# Swapping side chains on a minibinder for release factor glutamine methyltransferase

The surface this binder covers on release factor glutamine methyltransferase is mostly helical, with loops at its edges. The 79-residue minibinder lays its first helix across hydrophobic side chains bordered by glutamates, and its second along a neighboring patch containing arginines and a tryptophan.

Target: MPSPEPRTIGEAVEACRLRLRAVSQTPWLDARLLTQHVTGLDASSVIAYGDCVLDRIRRKRLLELVERRASGEPIAYLTGKKSFCGLDIAVDKRVLVPRPESEELVLSCVEELRGTSAVVADVGTGSGALACALAHFLPDATVIATDISADALELSRWNATALGLAEQVLFVHCDLLTEVDASIRFDAIVANLPYVASGAGAELAADVRAHEPGVALFGGDDGLDVYRRLFAQAPAHMKPGAALFCEASPQIAGGLKRVAKDAFPEAAIEVRNDGAGLERILICRLTQAARHAAG

Starting binder: MKKRKRKRKKRRIIRDIQFAAIRYQKELKEIFKLFKSFVKKFTGDDDDDIEEEFEFIEEIFQEFFEKIVKKLIRLIESL

This is the structural model for those sequences.
Amino acid sequence: MPSPEPRTIGEAVEACRLRLRAVSQTPWLDARLLTQHVTGLDASSVIAYGDCVLDRIRRKRLLELVERRASGEPIAYLTGKKSFCGLDIAVDKRVLVPRPESEELVLSCVEELRGTSAVVADVGTGSGALACALAHFLPDATVIATDISADALELSRWNATALGLAEQVLFVHCDLLTEVDASIRFDAIVANLPYVASGAGAELAADVRAHEPGVALFGGDDGLDVYRRLFAQAPAHMKPGAALFCEASPQIAGGLKRVAKDAFPEAAIEVRNDGAGLERILICRLTQAARHAAG
Amino acid sequence: MKKRKRKRKKRRIIRDIQFAAIRYQKELKEIFKLFKSFVKKFTGDDDDDIEEEFEFIEEIFQEFFEKIVKKLIRLIESL
Repeated sequence: MPSPEPRTIGEAVEACRLRLRAVSQTPWLDARLLTQHVTGLDASSVIAYGDCVLDRIRRKRLLELVERRASGEPIAYLTGKKSFCGLDIAVDKRVLVPRPESEELVLSCVEELRGTSAVVADVGTGSGALACALAHFLPDATVIATDISADALELSRWNATALGLAEQVLFVHCDLLTEVDASIRFDAIVANLPYVASGAGAELAADVRAHEPGVALFGGDDGLDVYRRLFAQAPAHMKPGAALFCEASPQIAGGLKRVAKDAFPEAAIEVRNDGAGLERILICRLTQAARHAAG
Repeated sequence: MKKRKRKRKKRRIIRDIQFAAIRYQKELKEIFKLFKSFVKKFTGDDDDDIEEEFEFIEEIFQEFFEKIVKKLIRLIESL
């Protein structure tokens, strides 16, 4: 029996959706994004031109990408980009794919610092997504972006340059803050650090576990190894009244509160939930914690 | 002098719109989750067709919203 090959854009999208239905929680989105990538069309054009022929070269490329997606490879690695806070961020296997829930780190930090000339750290910058978003929404701020991976920093520098933000973002290759100049004091530290506990790897989605860098995911036995190091280093680099904004999960939020309190016994610690009601952001505000309104 | 102030004001307005748009997109996702939960209670548990229908509808709304925001920004830039 001959297997019908998709000949039109619409047929190709449907074939991709059906192939991905068992392996993706968002098969329509995945199929559309891959088709847009291969054709260069925007989303409305993919729909409008559904009856148009998809040439054999693009059809073959699309089906190849669909098989990689079916094996668990993230869409963002297949297309080479991810939208984050409205910015197009280039990504590849050197970095964690920016997560939508991490946008709340940026939003929370910007709400506290907008209109100021703050100095902000993005620790463990990865692709530079957080650093670029912070620089974009805080145009008078300086952002110092650190990462232990030189390969990640090559990509993050490219992103800052491509977005016109290179003058605002300084990149430092180091373990968290270890090579940040000792005289630098931050108004805020933003961090989305590896916090998956070593025994929780099987609970990760297969695409994350198989394809994203483990150094970007795992935080030791209880998920807190990297955060403990950050909080040990942070006191030397913080202004009075500064804040740390850290991504967490419900599984580690309680432990992270204890880590933060041990490092900053007088700090006010708040945990904010995401829109689904899950603990997502830990905010640690130092004494003189409320910044005075400028006169 | 006035041209510099107008240009700065324009960029600030654009950033404010972009910032607000991120919040609205997150609220839209929560609204769709709520609507999906109501439909699942009516029809019973775990219908894969319902999941796919809500995914499709949500993606269309998010895409349309992004296009509106981009057009609004381009309008402001042209002023």

All structures and binding outcomes here are computed, not measured. Each candidate adds swaps to the best design so far, the incumbent, and is judged against it.

## R12H/I22L

Should R12H/I22L bind worse than the starting design?

Result: No, it is predicted to bind better, and becomes the incumbent.

On the first helix, Arg12 had no stable partner, whereas His12 rests on the target's Pro139 and hydrogen-bonds to Asp140. Leu22 keeps isoleucine's contacts with the target's Cys85, Leu107 and Phe137. The histidine's foothold may explain the gain, though neither swap is tested alone.

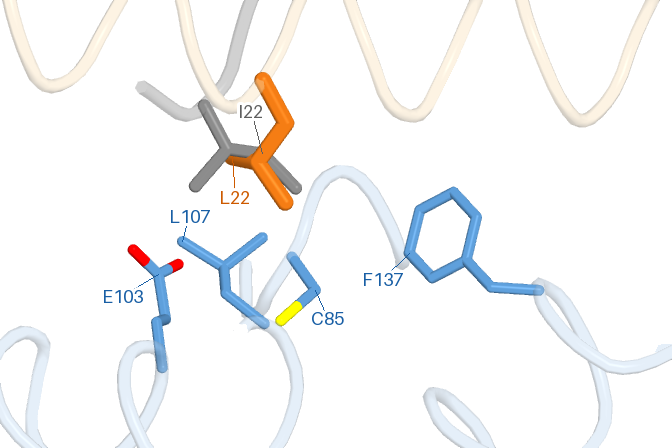
I22L beside Cys85, Leu107 and Phe137, with the old side chain gray, the new one orange and target residues blue. Here and below, any dashes link polar atoms that lie close in one sampled model; the text counts only contacts that most of the models share.

## F19V/K26R/E52D

Is F19V/K26R/E52D a tighter or looser binder than the incumbent?

Result: Looser, by prediction.

The binder's Phe19 spans the target's Leu107, Val110, Glu111, Arg114 and Phe137; little valine reaches only Phe137. That lost coverage probably outweighs Arg26's added salt bridge to the target's Glu104. On the second helix, Asp52 keeps glutamate's partners, the target's Arg17 and Trp28.

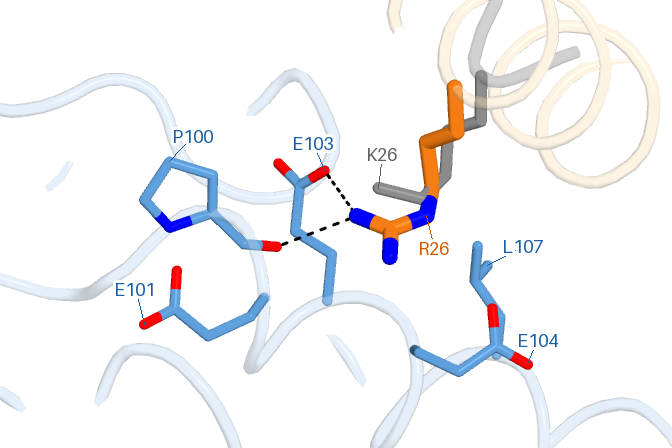
K26R near the target's Pro100, Glu103, Glu104 and Leu107.

## Q18E/K26R/E30Y

Does Q18E/K26R/E30Y tend to improve or spoil binding?

Result: It is predicted to improve it, and all three swaps carry forward.

Lys26 paired with the target's Glu103; arginine's broad charged tip also engages Glu104 and the Pro100 backbone. Glu30 only leaned on the target's Gly275, while Tyr30 covers the Asp274–Ala276 loop and hydrogen-bonds to Glu104. Glu18 preserves glutamine's bond to the target's His136.

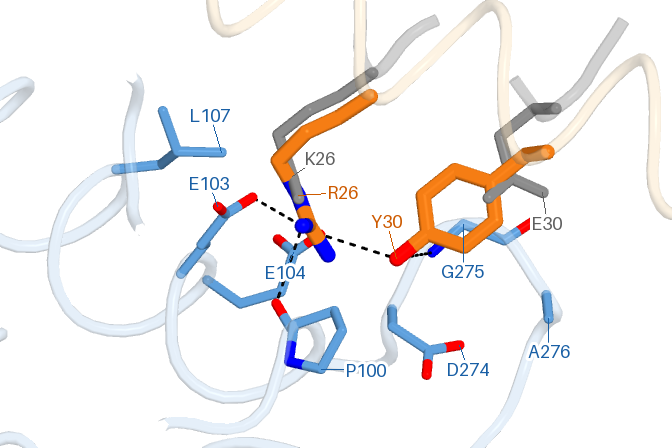
K26R and E30Y with the target's Glu103, Glu104 and Asp274–Ala276.

## K33N/E59Q/E63R

In what direction, if any, would K33N/E59Q/E63R move binding?

Result: Downward, in the model.

Neutral Gln59 forfeits the salt bridge to the target's Arg32. Glu63 nestled against the target's Asp42–Ser44, hydrogen-bonding to backbone; Arg63 keeps only a bond to Ser44. Fit may matter more here than the like charge on Asp42. The binder's Lys33 had little contact to lose.

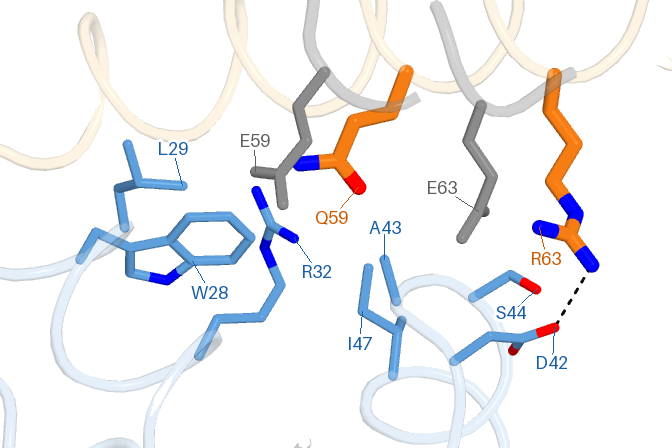
E63R and E59Q near the target's Arg32, Asp42, Ala43 and Ser44.

## F19I/E55N/F56Y

Weaker or stronger: the binder with F19I/E55N/F56Y?

Result: Weaker, as predicted.

Ile19 retains the target's Leu107 and Phe137 but misses Val110, Glu111 and Arg114, again suggesting a need for the ring's reach. Tyr56 matches phenylalanine's contacts with the target's Trp28, Arg32 and Ile47, and Asn55 gives up only a glancing touch.

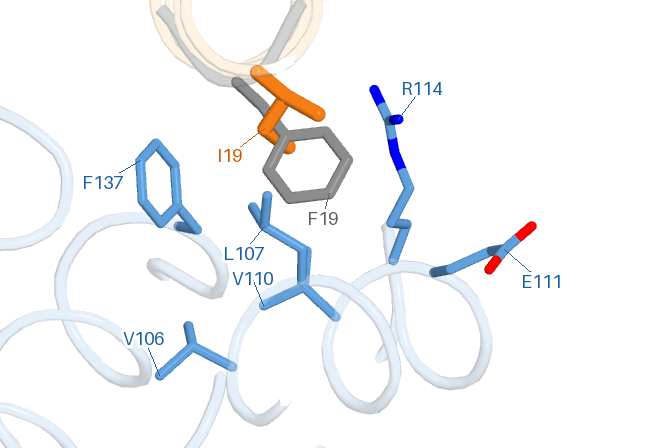
F19I among the target's Leu107, Val110, Glu111, Arg114 and Phe137.

## E18Y/F19E/Y30F

Should we expect E18Y/F19E/Y30F to bind worse than the incumbent?

Result: Yes, the prediction is far worse.

No reliable bound arrangement emerges, so the new contacts are unknown. Chemically, Glu19 would bring charge to a largely hydrophobic patch, Phe30 lacks the hydroxyl that bonded to the target's Glu104, and bulky Tyr18 replaces a partner of its His136. Any could contribute.

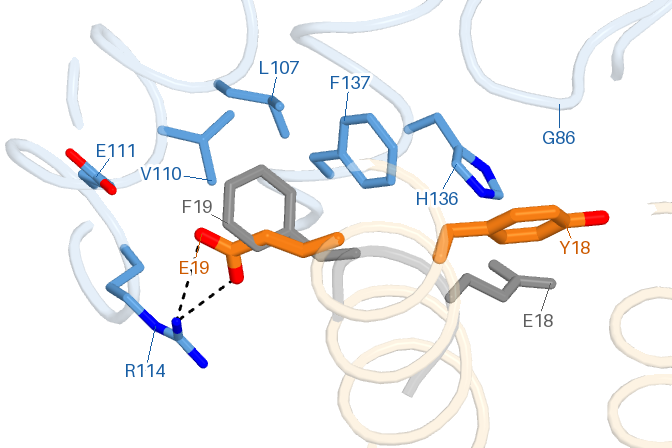
F19E and E18Y, with the target's Leu107, Val110, His136 and Phe137.

## K29R/E52D

Does K29R/E52D make a tighter or looser binder?

Result: Neither; predicted affinity is about level, and the incumbent stays.

Lys29 merely grazed the target's Pro100, and Arg29 finds a salt bridge to Glu103. Shorter Asp52 holds the target's Arg17 and Trp28 but drops a bond to the Trp28 backbone. These small changes may cancel.

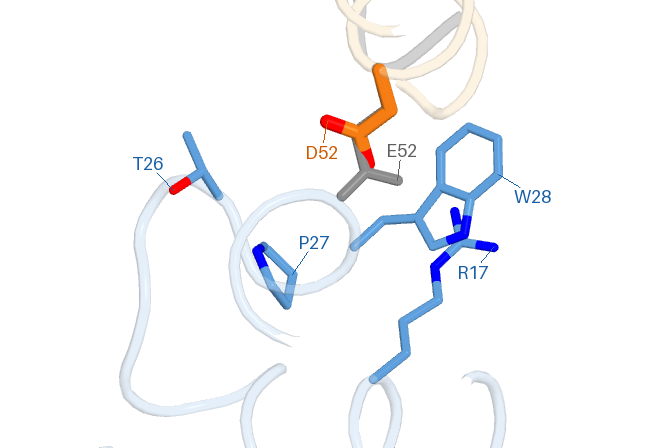
E52D beside the target's Arg17, Thr26, Pro27 and Trp28.

## K5E/R26I/F56V

Is K5E/R26I/F56V likely to help or hurt binding?

Result: Seemingly neither, in the prediction, so it is not kept.

Ile26 loses arginine's polar bonds but still lies against the target's Glu103 and Leu107, while the binder's Lys29 picks up the Glu103 salt bridge, perhaps compensating. Val56 touches only the target's Trp28, and position 5 stays off the interface. The contacts leave this tolerance partly unexplained.

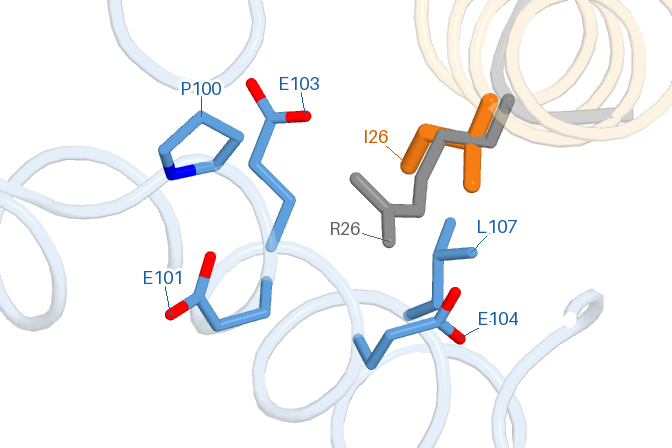
R26I near the target's Glu103, Glu104 and Leu107.

## R15N/R26K/E52N

Which way, if any, does R15N/R26K/E52N shift binding?

Result: Sharply downward, by prediction.

Lys26 reproduces arginine's contacts here, so suspicion falls elsewhere. Asn15 keeps the bond to the target's His136 backbone but loses Arg15's packing on His136 and Pro139. Uncharged Asn52 cannot form a salt bridge with the target's Arg17, and the binder's Asp49 lets go of it too.

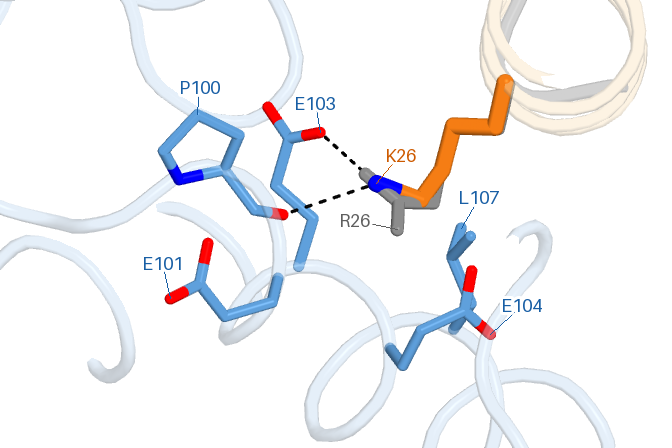
R26K with the target's Pro100, Glu103, Glu104 and Leu107.

## R23W/R26H/E52R

Does R23W/R26H/E52R come out weaker or stronger?

Result: Weaker, in the model.

Trp23 touches the target's Leu107 but sacrifices arginine's salt bridge to Glu111. His26 offers the target's Glu103 and Glu104 hydrogen bonds in place of salt bridges. Arg52 brings positive charge where glutamate paired with the target's Arg17. Poorer charge matching is a plausible cause.

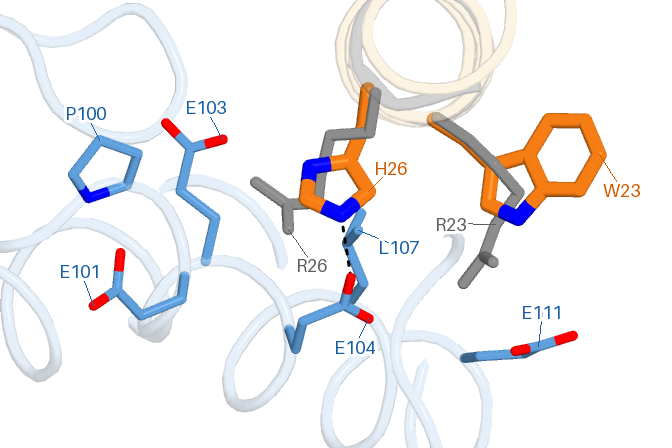
R26H and R23W near the target's Glu103, Glu104, Leu107 and Glu111.

## K29L/F56M/E63G

Would K29L/F56M/E63G bind worse than the incumbent?

Result: Yes, it is predicted to.

Gly63 abandons all of glutamate's contacts with the target's Asp42–Ser44, and glycine tends to loosen helices. Met56 touches only the target's Trp28, as valine did without evident cost, and Leu29 finds no partner. That makes position 63 the likeliest cause.

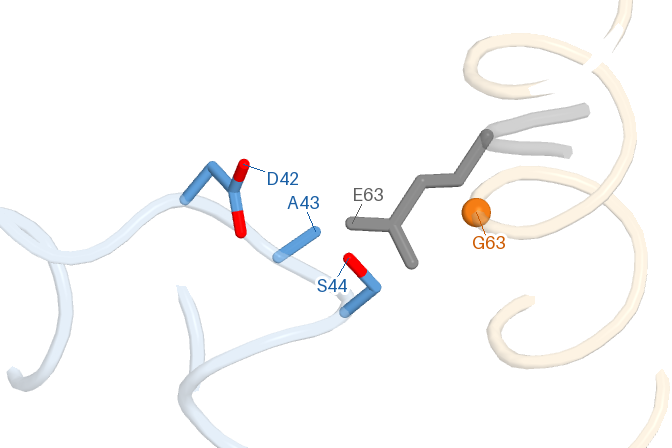
E63G opposite the target's Asp42, Ala43 and Ser44.

## L34S/E52D/E59H

Tighter or looser with L34S/E52D/E59H?

Result: Tighter, by prediction, and this candidate becomes the incumbent.

Asp52 leaves the target's Arg17 to settle against Thr26–Trp28, bonding to the backbone of Trp28 and Leu29. His59 trades the salt bridge with the target's Arg32 for packing on Leu33 and a hydrogen bond to Gln36, while the binder's Glu53 takes over Arg32. Position 34 makes no lasting contact either way. E52D appeared twice before without a gain, so the combination may be what reseats the second helix.

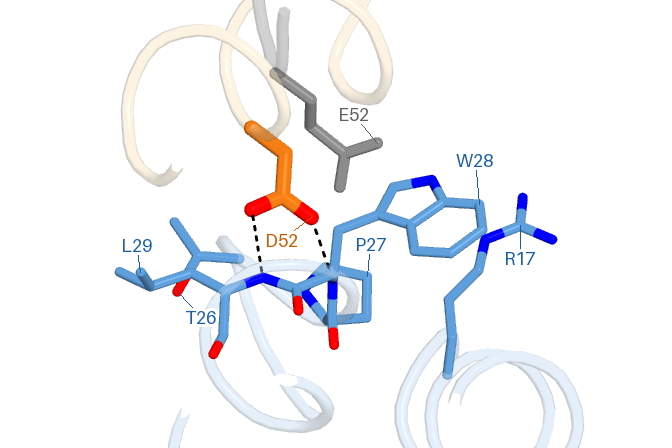
E52D against the target's Thr26, Pro27, Trp28 and Leu29.

## R23K/K29R/E66Y

Does R23K/K29R/E66Y improve binding or spoil it?

Result: Apparently neither; the prediction is about even, and the incumbent remains.

Lys23 preserves the salt bridge to the target's Glu111, though it sits near the like-charged Arg114. Arg29 gains the target's Glu103 just as the binder's Arg26 loses it. Tyr66 replaces a faint touch on the target's Ser83 with packing and a backbone bond at Gly86, without evident net benefit.

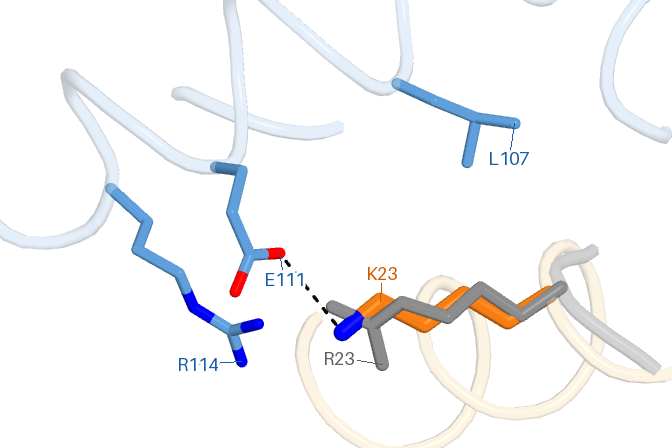
R23K near the target's Leu107, Glu111 and Arg114.

## R15Y/K29R/Y30R

Where, if anywhere, does R15Y/K29R/Y30R take binding?

Result: Downward, as modelled.

Arg30 touches only the target's Gly275, losing tyrosine's wider loop coverage and bond to Glu104. Tyr15 moves from the target's His136 to Pro139, and the binder's His12 loses its foothold. These losses probably outweigh Arg29's salt bridge to the target's Glu103.

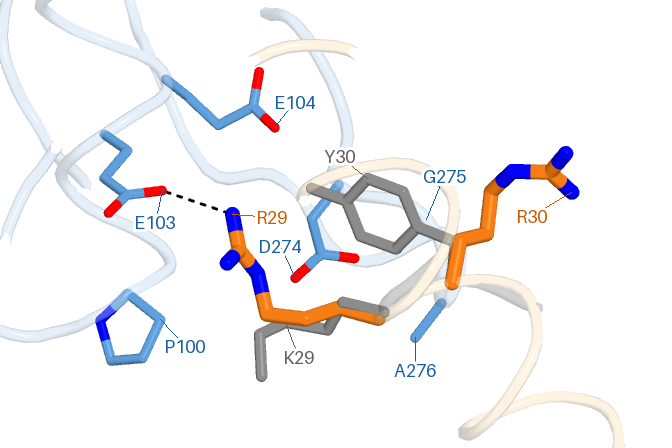
Y30R and K29R with the target's Pro100, Glu103, Glu104 and Asp274–Ala276.

## R11Q/D49E/D52K

Is the R11Q/D49E/D52K binder weaker or stronger?

Result: Weaker, the prediction says.

Lys52 still touches the target's Trp28 but cannot accept backbone hydrogen bonds as aspartate did. Glu49 keeps its charge yet loses the target's Arg17, suggesting that geometry matters too. Position 11 only brushes the target's Pro139 before and after.

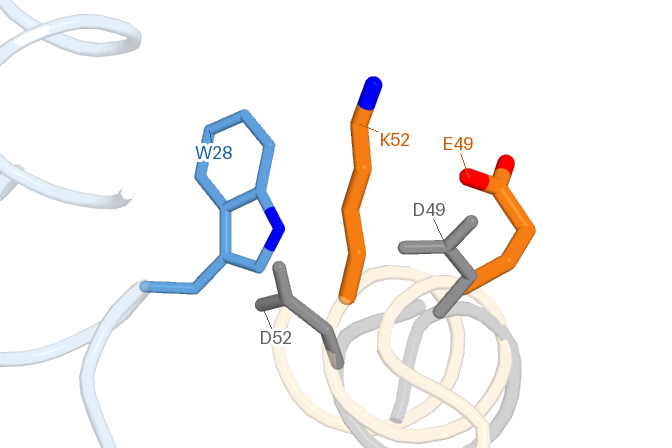
D52K and D49E with the target's Trp28, the old binder overlaid on the new pose.

## What this target wants

The best design carries R12H/Q18E/I22L/K26R/E30Y/L34S/E52D/E59H. It is predicted to bind far better than the start, with a confidently modelled interface.

Final binder: MKKRKRKRKKRHIIRDIEFAALRYQRELKYIFKSFKSFVKKFTGDDDDDIEDEFEFIEHIFQEFFEKIVKKLIRLIESL

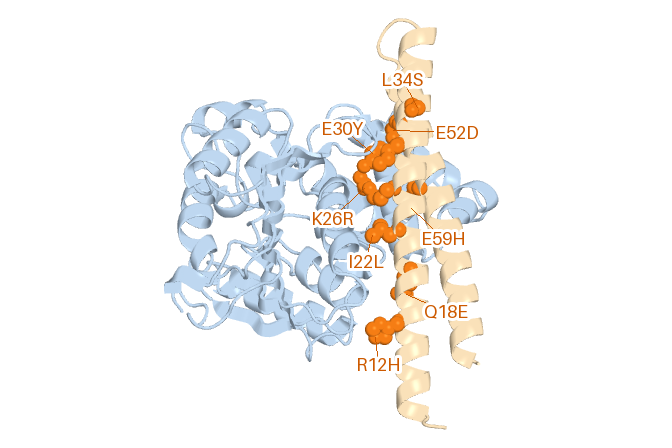
The final complex, with the target pale blue, the binder pale orange and side chains changed from the start as orange spheres.

Because swaps came in groups, each preference is an inference. On the binder's first helix, the predictions favor Phe19 and Leu22 over the target's hydrophobic Leu107 and Phe137, flanked by His12 and Arg15 near its His136–Asp140 stretch. They also favor a positive residue at 23 for the target's Glu111, and Tyr30 for its Glu104 and the Gly275 loop. Arg26 suits the target's glutamates, although one candidate tolerates isoleucine there.

On the second helix, they favor Asp49 for the target's Arg17, an acid at 52 beside its Trp28 backbone, His59 alongside Asp52, and Glu63 against its Asp42–Ser44 stretch. Position 56 seems less demanding.

The predictions argue against shrinking or charging the binder's Phe19, replacing Arg15, Tyr30 or Glu63, and putting a neutral or positive side chain at 52.